Side-chain replacements in a nanobody designed against a DUF1330 protein

The target was a bacterial DUF1330 domain-containing protein, with the sequence: MLTKRLTLIAALYLHAGREAEFAKFETAAAEIMGRYGGTIERRIGVAPGSGENLPYEVHILSFPDERSFQGYRTDPDLEALGDLRALAIRETVLWLGTELPAYGS

The starting nanobody, numbered sequentially rather than by an antibody scheme, was: EVQLQASGGGLVQPGGSLRLSCAASGITVSIISTSWYRQAPGKQREVVATIFSDGSTKYQDSVEGRFTISRDMAKNTVYLQMNSLKPEDTAVYFCNAFVLRSGFKDYWGQGTQVTVSS

In silico complex, binder last:
Amino acid sequence: MLTKRLTLIAALYLHAGREAEFAKFETAAAEIMGRYGGTIERRIGVAPGSGENLPYEVHILSFPDERSFQGYRTDPDLEALGDLRALAIRETVLWLGTELPAYGS
Amino acid sequence: EVQLQASGGGLVQPGGSLRLSCAASGITVSIISTSWYRQAPGKQREVVATIFSDGSTKYQDSVEGRFTISRDMAKNTVYLQMNSLKPEDTAVYFCNAFVLRSGFKDYWGQGTQVTVSS
């Protein structure tokens, strides 16, 4: 039986000047995410100056199910990256989403 | 307001059994993931058992075969049956509810002490 994937939207706000640390963290986190079938479907850089209080990046993420996301969230290797994450990321805003068909489908 | 009430801890001899209870209010246990964590003195809190919204379960390797997580939907309560207890199981046990559909929120009960000692 096919099960619809869990879709998440993440807005990532960085501490000033920490782009290199963010890239290091996200590279490691993406590898760990893959162990649980998670993927970054879209990775969007937010253009500086396009608004106020902008996130640095917006990610559209997916996981096979809630169980997989919970596994990723509590992975010991991800938890070991906590200091690097905190150095790089000021705030993360998460939303649960549903992928919708294109208009006219 | 979401509240979790953990109970059932105590002092027991090695090889003994205890049943922990986590009574929930403000949320429904059938639509969330509920976990039991434990924390021994000077150690990080660790997950020992999870029951997912679909009723499937996952256990830490060190407790698999000895502990059983279950739920009673009528009482809105999650249980941890702990058998064949070892001194290494001595810890404060906490129940946790993870509510994905309410903003990725973790809710924690107060701890209940389990002591396994001869």

All structures were computed, and each effect described reflects a model's assessment of the predicted interface rather than a measurement.

1. The first mutant carried S56R in CDR2, where the binder's serine had hydrogen-bonded to target Arg67. Predicted binding was essentially unchanged, and the starting sequence remained the parent. The new arginine packed against Arg67, bringing like charges together, a cost perhaps offset by a new salt bridge from binder Asp54 to Arg67.

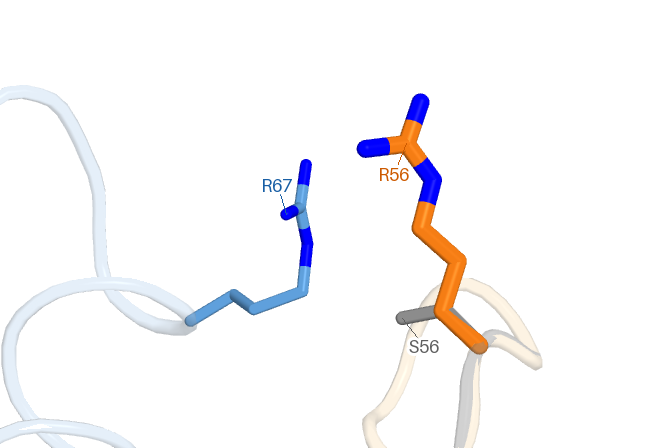
S56R beside target Arg67, with the old binder laid onto the new pose, the old side chain in gray, the new in orange and the target residue in blue. The close-ups each come from a single predicted structure, whose polar contacts are dashed; the description keeps to bonds found in a majority of the models.

2. S102G and G103R replaced two CDR3 residues that had made no steady target contact. The modelled interface improved, and this mutant became the parent sequence. Arg103 formed a salt bridge with target Glu91 and packed on Val93 and Trp95, while the backbones of binder Gly102 and Phe104 hydrogen-bonded to those of target Leu96 and Leu94. The loop apparently paired better with the target strand, although neither replacement could be credited alone.

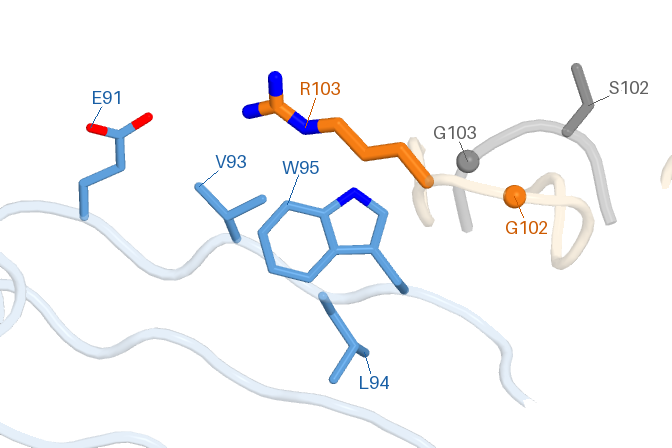
S102G and G103R with target Glu91, Val93, Leu94 and Trp95.

3. In CDR1, I32R replaced an isoleucine with no lasting hold on the target. The mutant came out ahead in the prediction and was carried forward. Arg32 packed against target Glu66 and formed a salt bridge with it, and binder Ser33 gained a hydrogen bond to target Gln70. A long, positive side chain probably suited this acidic spot on the helix.

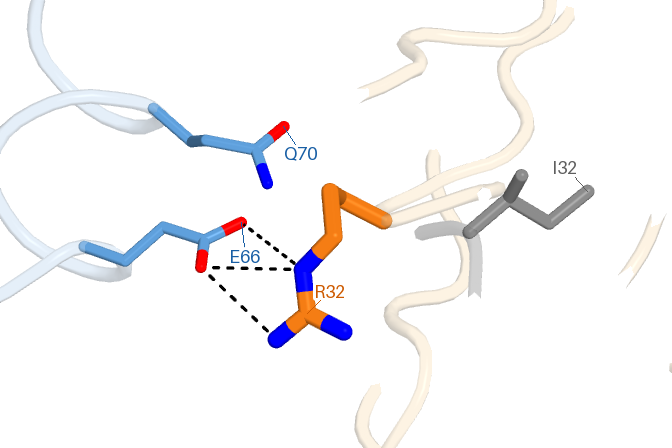
I32R with target Glu66 and Gln70.

4. F52Q and T57V were combined in CDR2, where Phe52 had packed on target Arg67 and Gln70, and Thr57 had only grazed Arg67. The pair was predicted to be harmless, and the parent was kept. Gln52 preserved both packing contacts, whereas Val57 had no steady partner, suggesting that position 52 did not strictly need an aromatic ring.

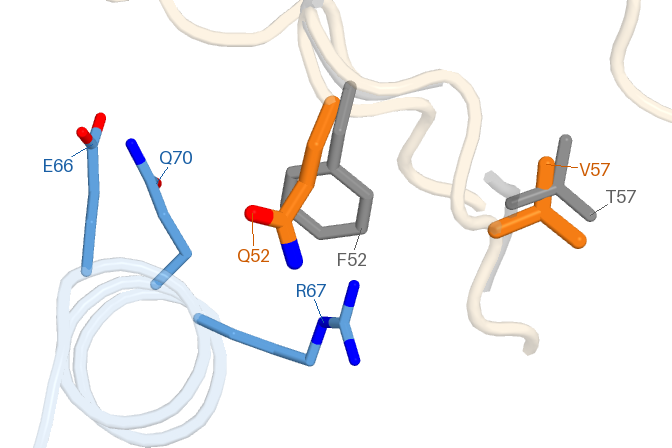
F52Q and T57V with target Glu66, Arg67 and Gln70.

5. R32L exchanged the binder arginine that had packed and formed a salt bridge with target Glu66. Predicted binding was weaker, so the arginine stayed. Leucine still packed on Glu66 but could not pair with its charge. Together with the earlier isoleucine, this suggested that charge mattered more here than hydrophobic contact.

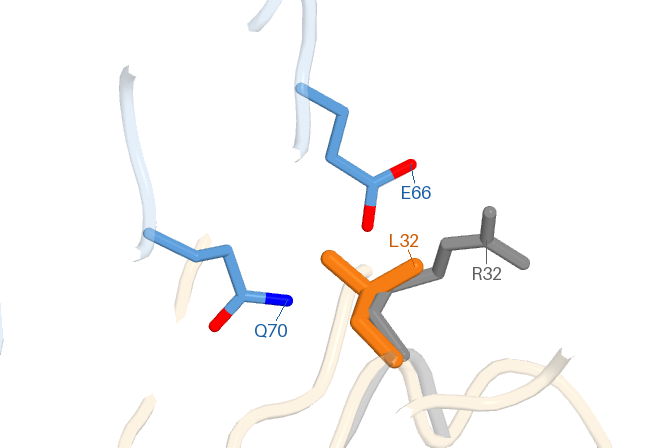
R32L with target Glu66 and Gln70.

6. F98W and G102N both altered CDR3. Phe98 had rested on target Phe69, Gln70 and Arg73, while Gly102 lay at the fringe of Trp95 in this parent. The modelled interface deteriorated sharply, and the mutant was discarded. Trp98 kept those contacts and added Leu94, and Asn102 remained peripheral, but binder Arg32, Gln44 and Leu100 each lost packing. The larger ring may have shifted the binder, or the loop may have needed glycine's flexibility.

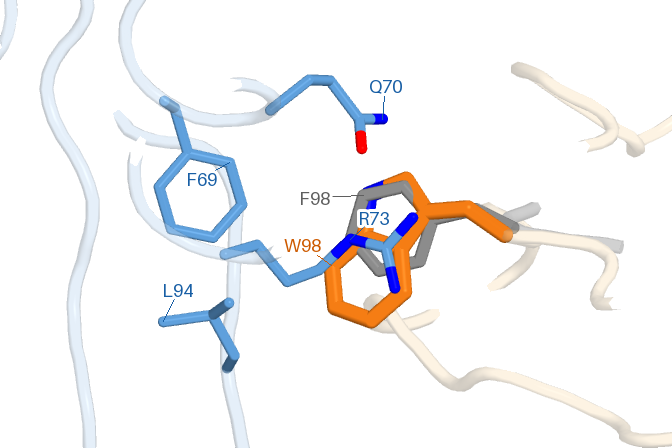
F98W with target Phe69, Gln70, Arg73 and Leu94.

7. The next mutant paired G102R with R103Y. In the parent, Gly102 had skimmed target Trp95, and Arg103 had packed on Val93 and Trp95. The pair was predicted to impair binding and was not retained. Arg102 and Tyr103 made the same contacts as their predecessors, which left the decline unexplained.

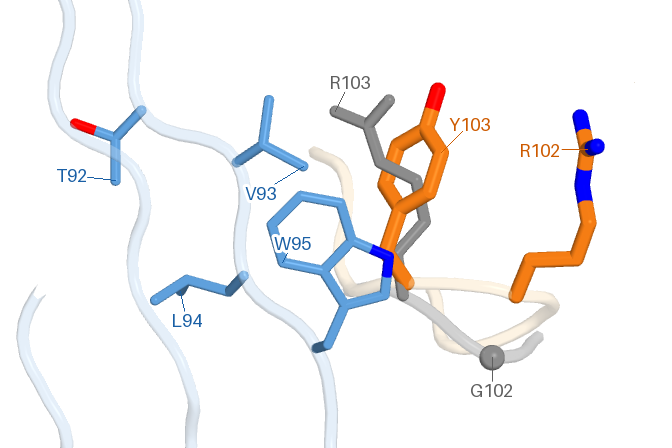
G102R and R103Y with target Thr92, Val93, Leu94 and Trp95.

8. L100V shortened a CDR3 side chain that had packed on target Leu96. This mutant fell far behind in the prediction, and the parent stood. Valine still touched Leu96, so no lost contact accounted for the drop, although its shorter, branched shape may have covered the surface less well.

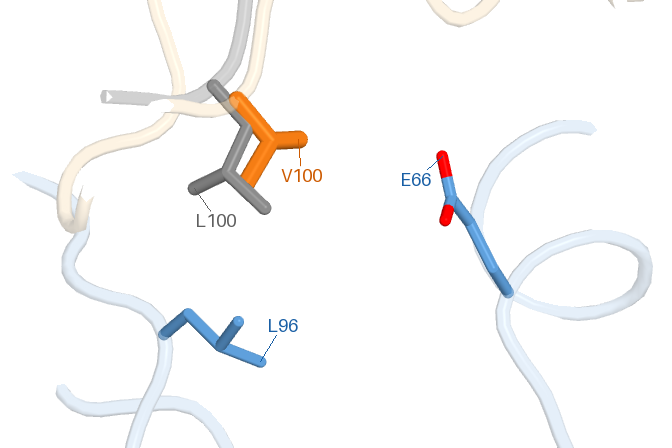
L100V with target Glu66 and Leu96.

9. L100Y placed an aromatic ring at the same binder position, where leucine had leaned on target Leu96. Predicted binding was much stronger, and the mutant became the parent sequence. Tyr100 packed on both Trp95 and Leu96 and hydrogen-bonded to the Leu96 backbone. Binder Gly102 and Arg103 also gained hydrogen bonds, to Trp95 and the Thr92 backbone respectively. Tyrosine's reach and hydrogen bonding probably seated the loop more firmly along the strand.

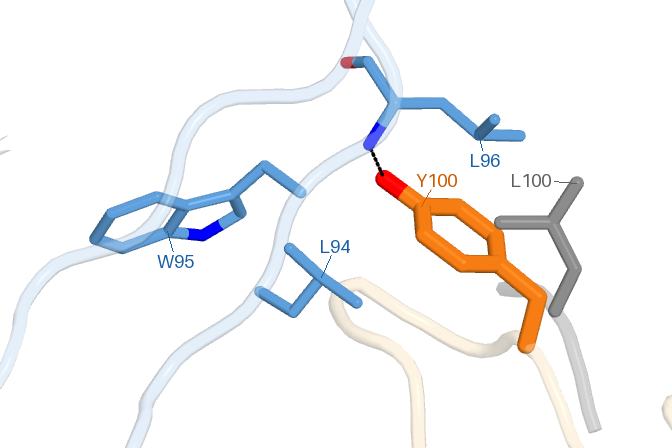
L100Y with target Leu94, Trp95 and Leu96.

10. R32L was then combined with K58D in CDR2. Arg32 had formed a salt bridge with target Glu66, while Lys58 had only brushed Arg67 and Gly71. The combination was predicted to be very harmful and was dropped. Leu32 scarcely reached Glu66, and binder Arg103 lost its bond to target Thr92, although Asp58 gained a salt bridge with Arg67. R32L had already been unfavorable alone and probably contributed, but the effect of K58D was not isolated.

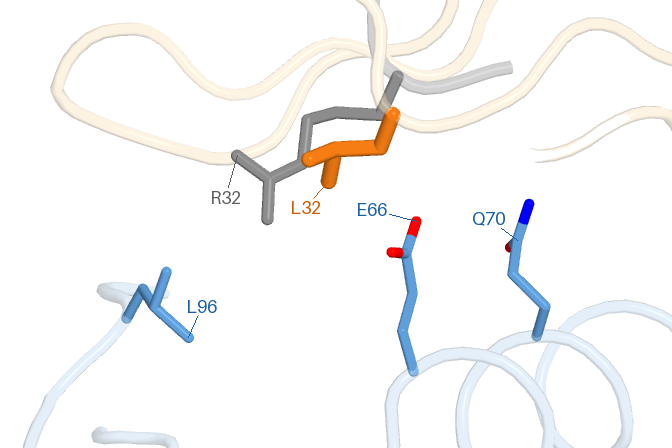
R32L with target Glu66, Gln70 and Leu96.

11. D106E lengthened the CDR3 residue that had formed a salt bridge with target Arg73. The mutant came out about level in the prediction, and aspartate was kept. Glutamate preserved the bridge, suggesting that either acidic side chain could serve.

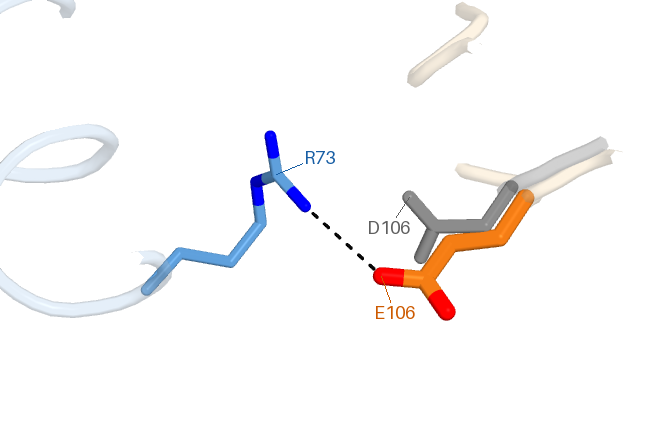
D106E with target Arg73.

12. K58A and F98N replaced the binder lysine bordering target Arg67 and Gly71 and the phenylalanine packed on Phe69, Gln70 and Arg73. The modelled interface deteriorated, leaving the parent in place. Ala58 remained marginal, while Asn98 hydrogen-bonded to Gln70 and packed on Arg73 but no longer met Phe69. Lost aromatic packing was a plausible cause, though K58A could have contributed.

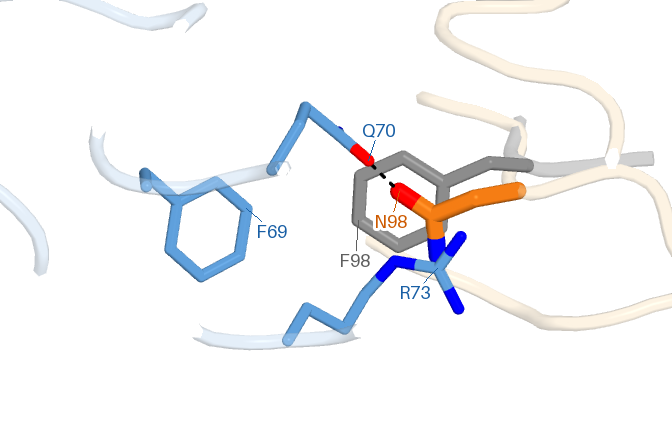
F98N with target Phe69, Gln70 and Arg73.

13. F52A removed the CDR2 ring that had lain against target Arg67 and Gln70. Predicted binding was weaker, and the replacement was not adopted. Alanine made no steady contact, and despite new hydrogen bonds elsewhere, the links from binder Ser56 to Arg67 and from binder Arg45 to Glu79 disappeared. Since glutamine had been tolerated alongside T57V, the position seemed to need enough length to reach the helix.

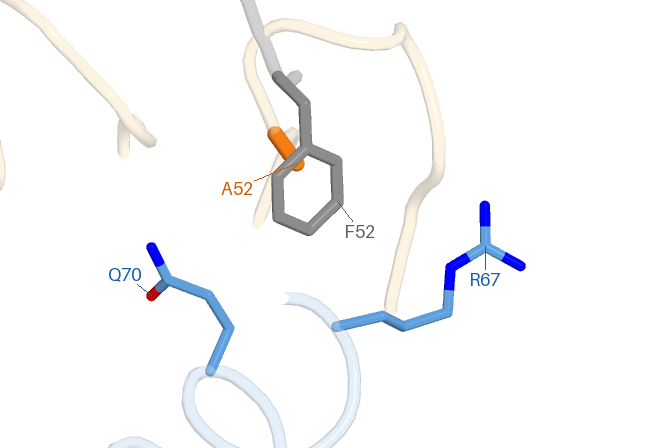
F52A with target Arg67 and Gln70.

14. T57A was introduced with Y100D. Binder Thr57 had hardly met target Arg67, whereas Tyr100 had packed on Trp95 and Leu96 and bonded to the Leu96 backbone. The pair was predicted to impair binding severely and was set aside. Ala57 had no steady contact, Asp100 only grazed Leu96, and binder Phe104 traded target Phe69 for Trp95. A short, charged residue on a hydrophobic surface was the likelier cause, although Y100D was not tested alone.

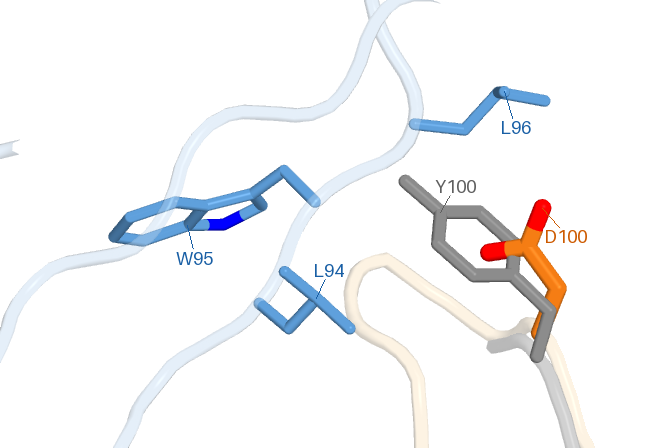
Y100D with target Leu94, Trp95 and Leu96.

15. T57N changed only the CDR2 threonine at the edge of target Arg67. The modelled interface was much the same, and the parent was retained. Residue 57 gained a hydrogen bond to Arg67 through its backbone, but its side chain appeared to matter little.

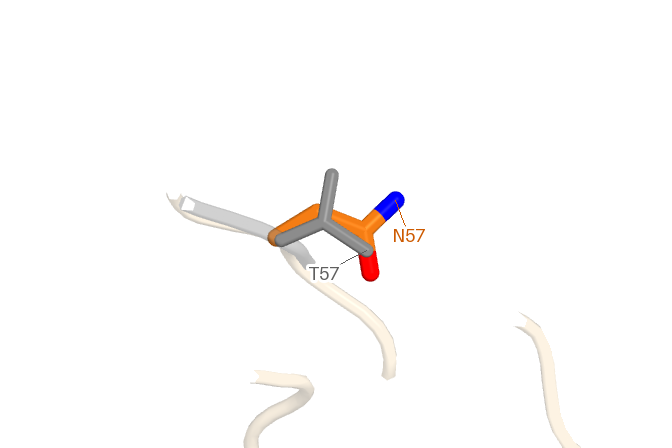
T57N, with no target residue close enough to be drawn.

16. F98D put an acid in place of the CDR3 ring packed on target Phe69, Gln70 and Arg73. Predicted binding was far weaker, and the mutant was rejected. The model could not place the binder reliably, so no new contacts could be assigned. Any attraction to Arg73 presumably failed to compensate for the missing ring.

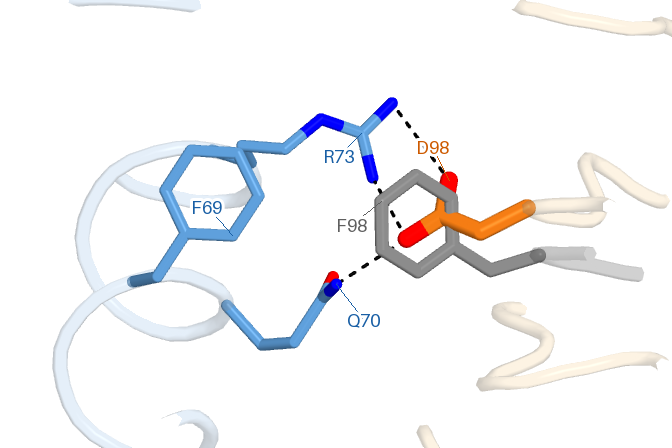
F98D with target Phe69, Gln70 and Arg73.

The best design was the ninth mutant, which carried I32R, S102G, G103R and L100Y. It came out far ahead of the start in the prediction, with a confidently modelled interface, and its sequence was: EVQLQASGGGLVQPGGSLRLSCAASGITVSIRSTSWYRQAPGKQREVVATIFSDGSTKYQDSVEGRFTISRDMAKNTVYLQMNSLKPEDTAVYFCNAFVYRGRFKDYWGQGTQVTVSS

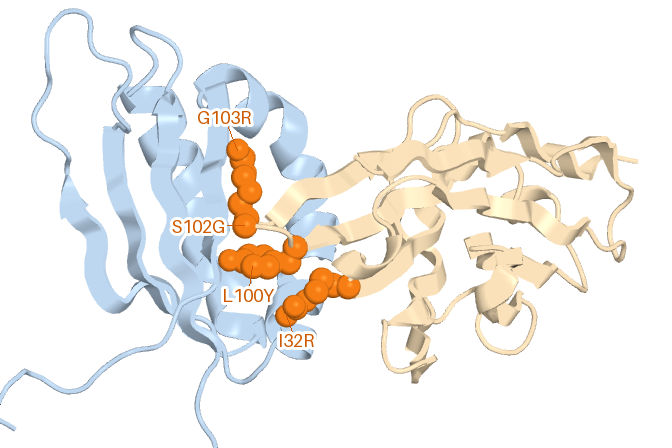
The final complex, with the target in pale blue, the binder in pale orange and the side chains that differ from the start as orange spheres.

Overall, the predictions favored an aromatic CDR3 lying against both the target's helix and its strand. Binder Phe98 covered target Phe69, Gln70 and Arg73, while Tyr100 engaged Trp95 and Leu96. Phe104, which was never varied, packed on Leu8, Phe69, Leu94 and Leu96. Gly102 and Arg103, favored as a pair, followed the strand and reached Glu91. Around this core, the preferred binder had arginine at 32 facing Glu66, either acid at 106 facing Arg73, and a side chain at 52 long enough to meet Arg67 and Gln70. Positions 56 and 57 tolerated the changes tried. The predictions argued against leucine at 32, alanine at 52, aspartate at 98 and valine at 100. Tryptophan or asparagine at 98, aspartate at 100 and larger residues at 102 also looked unfavorable, though only in double mutants.